# Mutating a nanobody against an Ogr/Delta-type zinc finger protein

The target was a bacterial protein containing an Ogr/Delta-type zinc finger domain, and the binder was a 116-residue nanobody.

Target sequence: MVDQNQPRCPHCDRKMNKWRVPLASTWVNDFFYVCFNDDCPYYVQGWRRLWEKQATRASYRCRLDPDTGKFSPLPVWSADALKEDIIPDDG

Starting nanobody: QLQLVESGGGLVQAGGSMRLSCAASGSVGYYFFGWHRQAPGKQRELVAAILGRGTHYDDSVKGRFTISRDNTKNTVYLQMNSLKVEDTAVYYCARMDDYNPDHFYWGQGTQVTVSS

Predicted structure:
């Protein structure tokens, strides 16, 4: 049973957003849940970790697949990246 | 296991053009793919990346390089125009792991040499 609130990010405990999967993807899902909290430690530390390990000026958001319950990284290039695809949660 | 193979490198005159290809053994669809380069004595650097519809370019290549993908061929491309001597490097295709963002799968690289 999905509770009345959206799932919470395991890294910052903020409510996650529904996020529309782009048409150009190979994913079958219509949406994922994504943590777009700019202060989330996963995101904040991701900038440092990708630079130190891969020389990559990027970070990642925490993404939840609602069908499998698995968390995965969603790469982002800026704080605003991918936010245009957030699905508002009220109907 | 995912395999990445770069091709298309070689010698080119400054001002010229070249297209690199990265053939993947699996789908290139939404997944994060990047082109990186490493010149002698320098750190490897991200040049361009593609994720779904989004693209990203290092400032040094904006307007000159274009990343693209062809899902039917499981291939990611880097079109390089207006090449400069400073673009001389080994170019690597890379893909972020689906679950561990600190792990990337890398190709073996293709040499690009730009002569003046």
């Amino acid at each position: 049973m999905v509770d009345q609130n959206q799932p919470r990010c395991p890294h910052c405990d903020r409510k996650m957003n529904k996020w529309r999967v782009p048409l150009a993807s190979t994913w079958v899902n219509d949406f994922f849940y994504v943590c777009f909290n700019d202060d989330c430690p996963y995101y904040v530390q991701g900038w440092r970790r990708l630079w130190e390990k891969q020389a990559t000026r990027a970070s990642y958001r925490c993404r939840l697949d609602p069908d499998t319950g698995k968390f995965s990284p969603l790469p982002v290039w800026s704080a605003d990246a991918l936010k245009e695809d957030i699905i508002p949660d009220d109907g | 296991q995912l395999q990445l193979v770069e091709s298309g490198g070689g010698l080119v005159q400054a001002g010229g053009s070249m297209r690199l290809s990265c053939a993947a053994s699996g789908s290139v669809g939404y997944y994060f793919f990047g082109w990186h380069r490493q010149a002698p004595g320098k750190q490897r650097e991200l040049v361009a990346a593609i994720l779904g519809r989004g693209t990203h370019y290092d400032d040094s290549v904006k307007g000159r390089f274009t990343i693209s993908r062809d899902n039917t061929k499981n291939t990611v491309y880097l079109q390089m125009n207006s090449l400069k001597v400073e673009d001389t490097a080994v170019y690597y295709c890379a893909r972020m792991d689906d679950y561990n963002p600190d792990h990337f799968y890398w190709g073996q690289g293709t040499q690009v040499t730009v002569s003046s």

The site combined the target's nonpolar Trp27, Leu50, Pro73, Pro75 and Trp77 with polar residues such as Gln54, Lys70, Glu84 and Asp85. The nanobody met it with all three binding loops (CDR1, CDR2 and CDR3) and part of its framework. Numbering runs sequentially along each chain and follows no antibody scheme.

All structures and changes in binding were computed rather than measured. Each candidate was built on the running best, initially the starting nanobody, and compared with it.

## Leu51Tyr and Asp97Ser

Under Leu51Tyr and Asp97Ser, predicted binding was worse. In CDR2, Leu51 had rested against the target's Pro75, and the larger tyrosine also reached Leu74, Trp77 and Leu82. In CDR3, Ser97 grazed the target's Pro73 as aspartate had. However, the binder's Ala49 and Met96 lost their packing against the target's Trp77 and Pro73, respectively. Neither mutation could be blamed alone, and both were dropped.

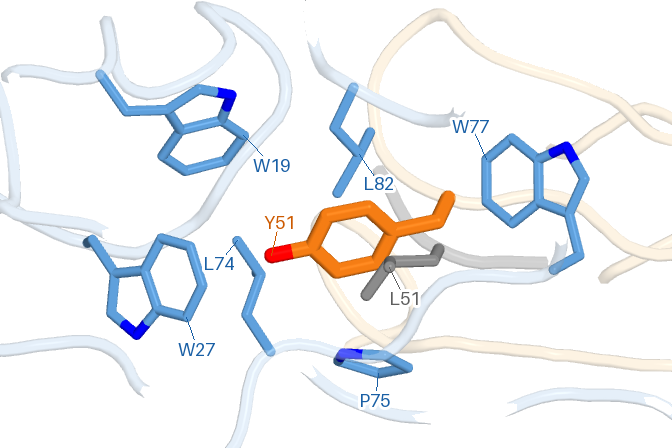
Leu51Tyr near the target's Leu74, Pro75, Trp77 and Leu82, with the old side chain gray, the new one orange and target residues blue. Throughout, dashed lines are the polar contacts of just the one model drawn; some don't hold up in repeat predictions, and the text doesn't count them.

## Tyr31His and His56Asp

Tyr31His with His56Asp amounted to a neutral change in predicted binding. Position 31 in CDR1 gave up a faint contact with the target's Trp27, while position 56 in CDR2 still lay against the target's Trp77. With the interface so little altered, the starting nanobody remained the running best.

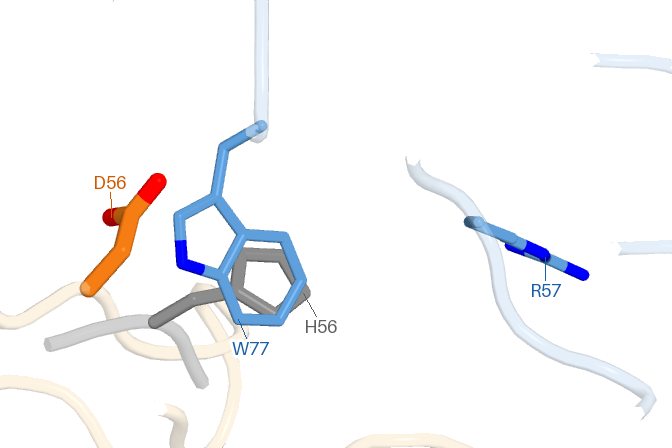
His56Asp beside the target's Arg57 and Trp77.

## His56Arg

Following His56Arg, the complex was predicted to be more stable. Arginine kept histidine's contact with the target's Trp77, and its long, positively charged side chain may have suited that aromatic ring. The benefit could also have arisen elsewhere: the binder's Ser27 gained a hydrogen bond to the target's Thr26, and framework His36 gained a hydrogen bond and packing with the target's Gln54. This candidate became the running best.

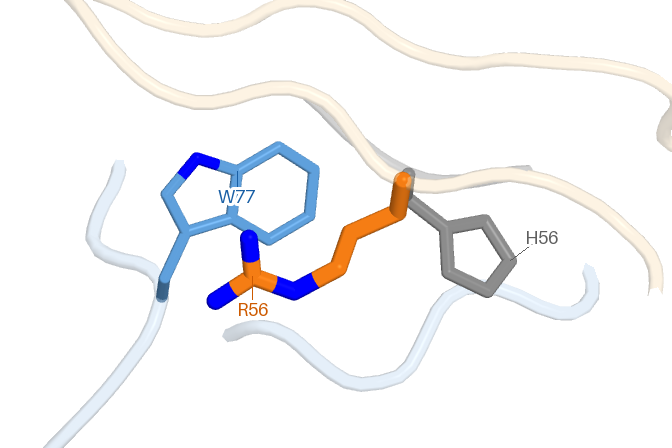
His56Arg beside the target's Trp77, with the old binder overlaid on the new pose.

## Arg53Gly

When Arg53Gly was introduced, predicted binding weakened. Arg53 in CDR2 had formed a salt bridge with the target's Glu84, whereas glycine only brushed Pro22. Losing the charge pair was a likely cause, although the binder's His36 also parted from the target's Gln54. Arg53 was kept.

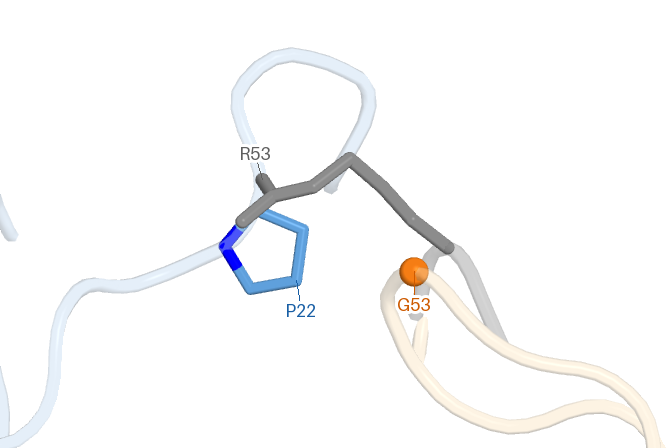
Arg53Gly near the target's Pro22, with the old binder overlaid on the new pose.

## Tyr99Val

Under Tyr99Val, modelled binding was worse. Tyr99 in CDR3 had lain against the target's Lys70, but valine made only a glancing contact with Pro73. An aromatic ring can cover the hydrocarbon part of a lysine, and valine was probably too short to do so. Tyr99 stayed.

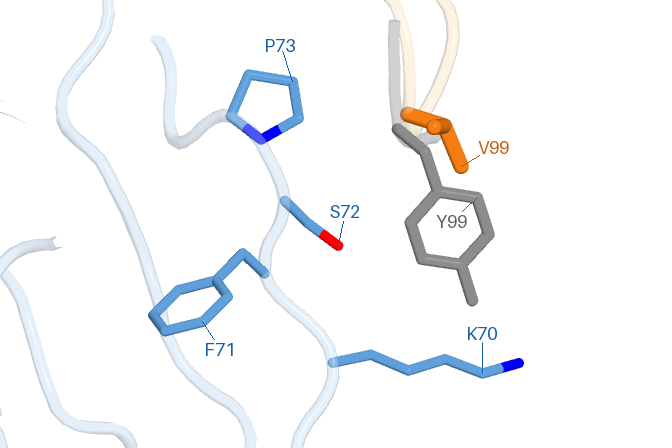
Tyr99Val beside the target strand from Lys70 to Pro73.

## Arg53Lys and Asp97Met

Arg53Lys with Asp97Met was a large downgrade to predicted binding. Lysine preserved the positive charge but lost the salt bridge to the target's Glu84, and methionine lost aspartate's light touch on Pro73. Neither new residue held a steady contact. Their shares of the damage could not be separated, and both were discarded.

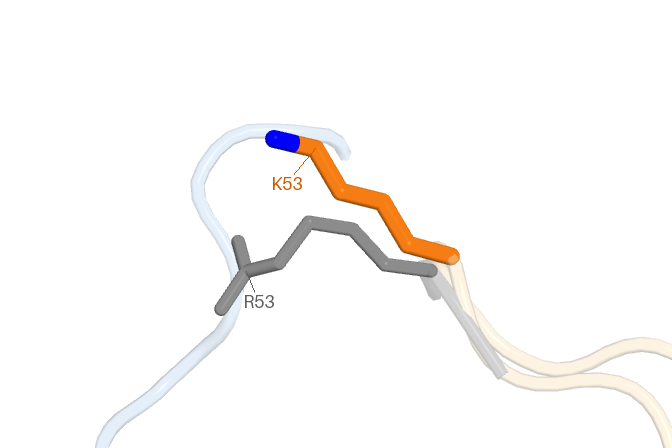
Arg53Lys, with the old binder overlaid on the new pose and no target residue near enough to draw.

## Leu51Asp

Following Leu51Asp, the modelled complex was less stable. In the running best, Leu51 covered the target's Pro75, Val76 and Trp77. Aspartate retained only Trp77, adding a hydrogen bond to it. That bond probably could not repay the lost packing and the cost of placing a charge against a nonpolar patch. Leucine was retained.

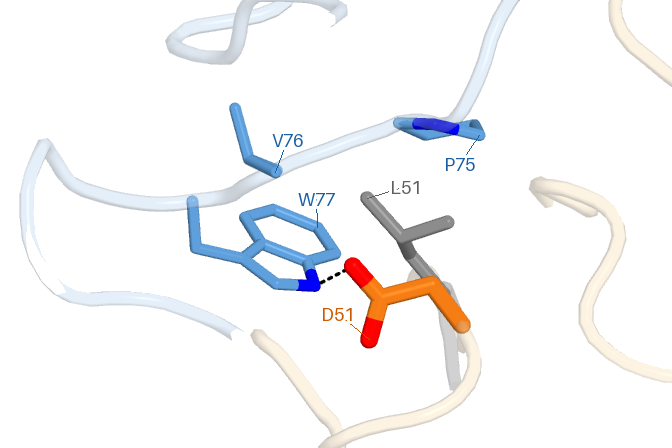
Leu51Asp with the target's Pro75, Val76 and Trp77.

## Phe32Leu and Ala49Ile

When Phe32Leu and Ala49Ile were introduced, computed binding weakened. Phe32 in CDR1 had spanned the target's Thr56 and Pro75, but leucine reached only Pro75. In CDR2, Ala49 had skimmed the target's Trp77, and isoleucine added only marginal contacts with Thr56 and Arg57. Extra bulk at one position apparently did not replace the ring at the other, though neither mutation was tested alone. Neither was kept.

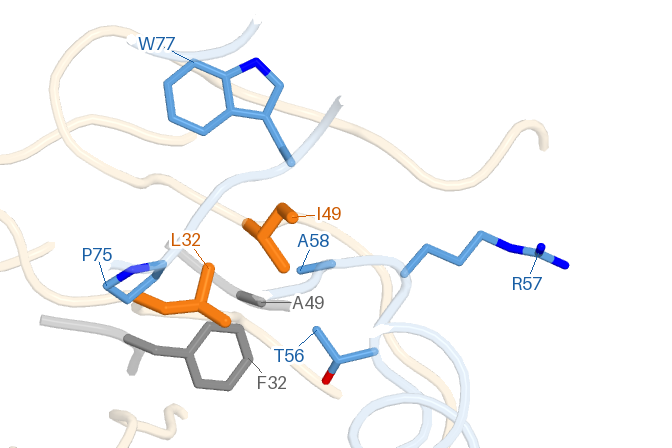
Phe32Leu and Ala49Ile among the target's Thr56, Arg57, Ala58, Pro75 and Trp77.

## Tyr99Asp

Under Tyr99Asp, predicted binding was worse. Aspartate replaced tyrosine's packing against the target's Lys70 with a salt bridge to the same residue. Water competes strongly for charged groups, so the bridge may have been worth less than the ring's broad contact. The running best was unchanged.

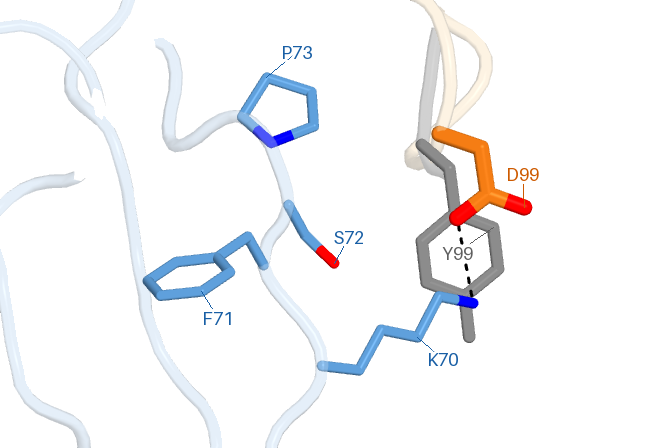
Tyr99Asp with the target's Lys70, Phe71, Ser72 and Pro73.

## Asp98Tyr

Asp98Tyr proved a severe downgrade to computed binding. Asp98 in CDR3 had made a backbone hydrogen bond with the target's Ser72. Tyrosine instead leaned on Ser72 and hydrogen-bonded to the target's Arg63. The original bond may have aligned the loop with the target strand in a way the new contacts could not. Asp98 stayed.

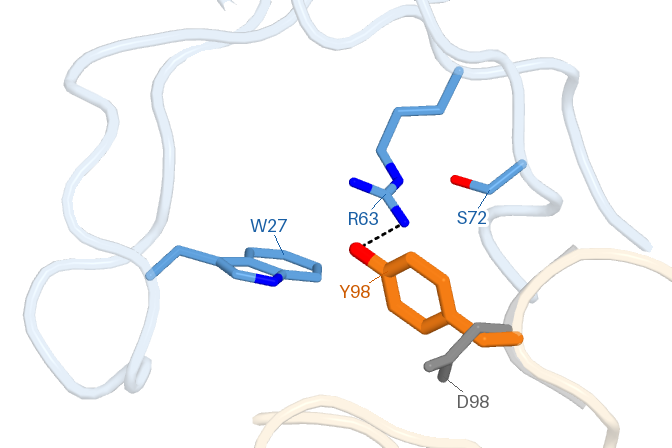
Asp98Tyr near the target's Trp27, Arg63 and Ser72.

## Ser27Gly and Ile50Pro

Following Ser27Gly and Ile50Pro, the complex was predicted to be less stable. Glycine in CDR1 lost serine's hydrogen bond to the target's Thr26, and proline in CDR2 lost isoleucine's slight contact with Trp77. Either the missing bond or proline's constraint on the backbone could have been responsible. The pair was set aside.

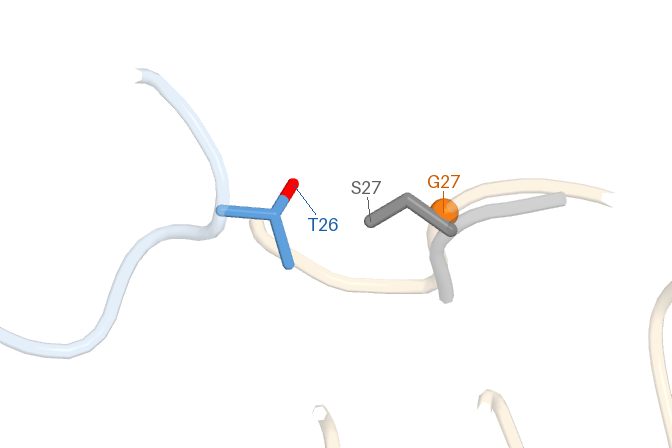
Ser27Gly beside the target's Thr26.

## Pro101Val

When Pro101Val was introduced, predicted binding weakened sharply. Pro101 in CDR3 had nestled among the target's Tyr42, Tyr60 and Pro73, and valine exchanged Tyr42 for Leu50. That exchange alone hardly explained so large a loss. Proline's ring may have both suited the tyrosines and held the loop in shape, and it was kept.

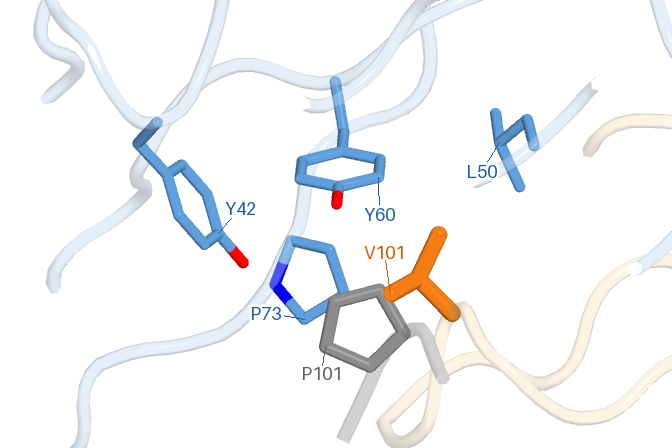
Pro101Val among the target's Tyr42, Leu50, Tyr60 and Pro73.

## Asp97Leu

Under Asp97Leu, predicted binding was far worse. Asp97 had only grazed the target's Pro73, yet the mutant could not be placed reliably on the target, leaving no new contacts to interpret. All the candidates that replaced Asp97 fared worse, suggesting that it supported the conformation of CDR3. It was retained.

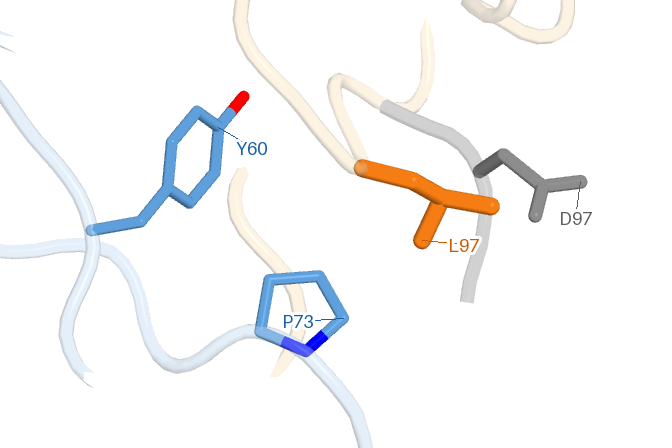
Asp97Leu with the target's Tyr60 and Pro73.

## Tyr30Leu and Phe104Met

Tyr30Leu with Phe104Met was a major downgrade to modelled binding. In CDR1, leucine kept tyrosine's contacts with the target's Pro22, Ser25 and Trp27 and added Trp19. In CDR3, methionine kept phenylalanine's contact with the target's Gln54 but lost Leu50. One or both aromatic rings may have fitted more snugly than their replacements, and neither mutation was carried forward.

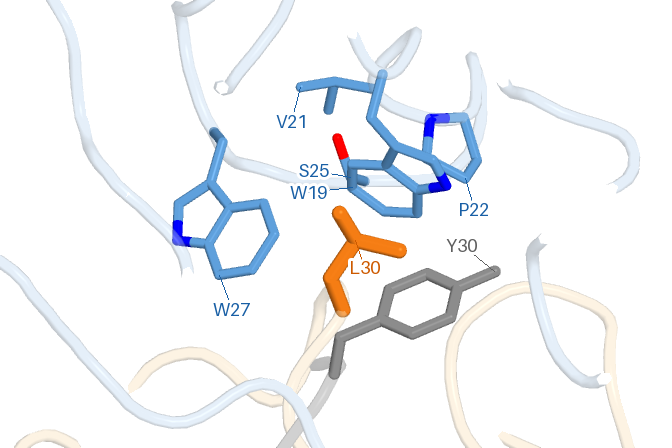
Tyr30Leu among the target's Trp19, Pro22, Ser25 and Trp27.

## Tyr99Gly

Following Tyr99Gly, the modelled complex was far less stable. Like valine, glycine lost the target's Lys70 and only brushed Pro73. Its larger penalty may have reflected added loop flexibility on top of the missing ring. Tyrosine again stayed.

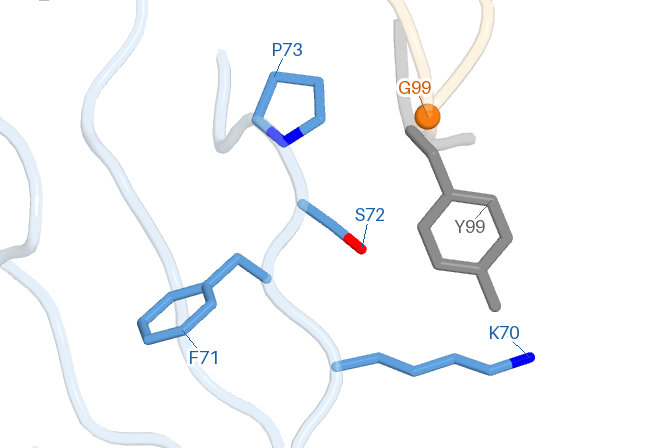
Tyr99Gly beside target residues Lys70 to Pro73.

## Arg56Leu and His103Tyr

When Arg56Leu and His103Tyr were introduced, predicted binding improved greatly. Leucine traded arginine's packing against the target's Trp77 for light contacts with Thr56, Arg57, Ala58 and Trp77. Position 103 in CDR3 had no steady target contact before or after. Elsewhere, the binder's Arg53 settled against the target's Trp77, and the binder's Met96 gained the target's Tyr60 while losing Pro75.

These contacts did not readily explain the size of the gain. Leucine may have eased repulsion from the target's Arg57, or tyrosine may have steadied CDR3, but neither mutation could be credited alone. The candidate became the running best.

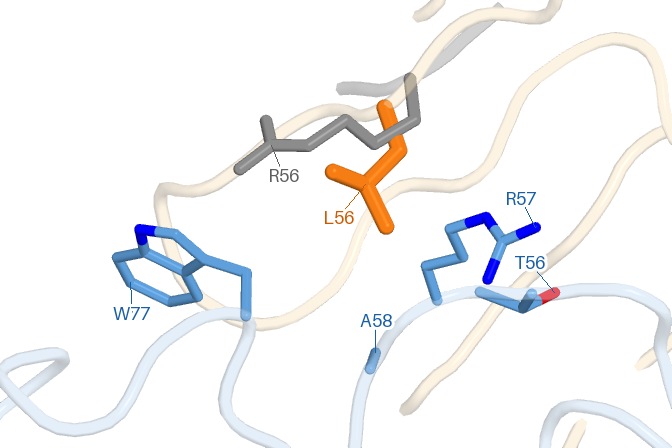
Arg56Leu beside the target's Thr56, Arg57, Ala58 and Trp77.

## The final design: His56Leu and His103Tyr

The last candidate was the best overall. It differed from the start by His56Leu, reached by way of arginine, and His103Tyr. Its interface was modelled with confidence, and its predicted binding was far better than the starting nanobody's.

Final nanobody: QLQLVESGGGLVQAGGSMRLSCAASGSVGYYFFGWHRQAPGKQRELVAAILGRGTLYDDSVKGRFTISRDNTKNTVYLQMNSLKVEDTAVYYCARMDDYNPDYFYWGQGTQVTVSS

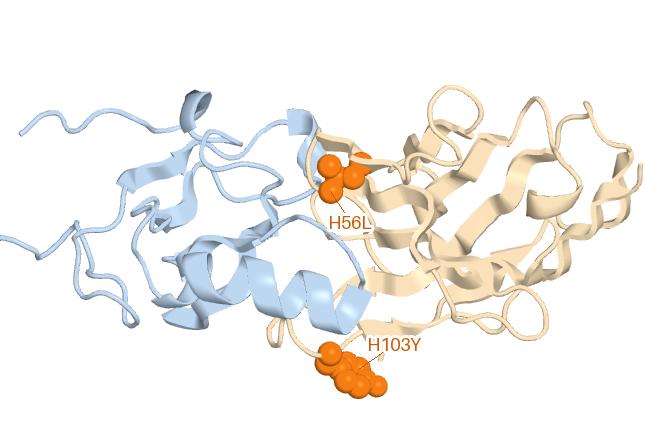
The final complex, with the target pale blue, the binder pale orange and the side chains changed by His56Leu and His103Tyr as orange spheres.

## What the target wants from a binder

The predictions favored a binder that preserved the core of CDR3: Asp97, probably for loop shape, Asp98 for its backbone bond with the target's Ser72, an aromatic Tyr99 against the target's Lys70, and a rigid Pro101 against the target's Tyr42, Tyr60 and Pro73. In CDR2, they favored a nonpolar Leu51 on the target's Pro75 to Trp77 patch and a long, positive Arg53 reaching the target's Glu84 and Asp85.

Evidence from paired mutations supported keeping aromatic rings at binder positions 30, 32 and 104, and adopting Leu56 together with Tyr103. Contact between framework His36 and the target's Gln54 was present in both improved candidates and eroded in most poorer ones, though His36 itself was never mutated.

The predictions disfavored a negative charge at binder position 51, glycine at 53, small side chains at 99, and hydrophobic replacements at 97, 98 or 101. A new hydrogen bond or salt bridge did not improve predicted binding where the mutated residue gave up established packing or a backbone bond to make it.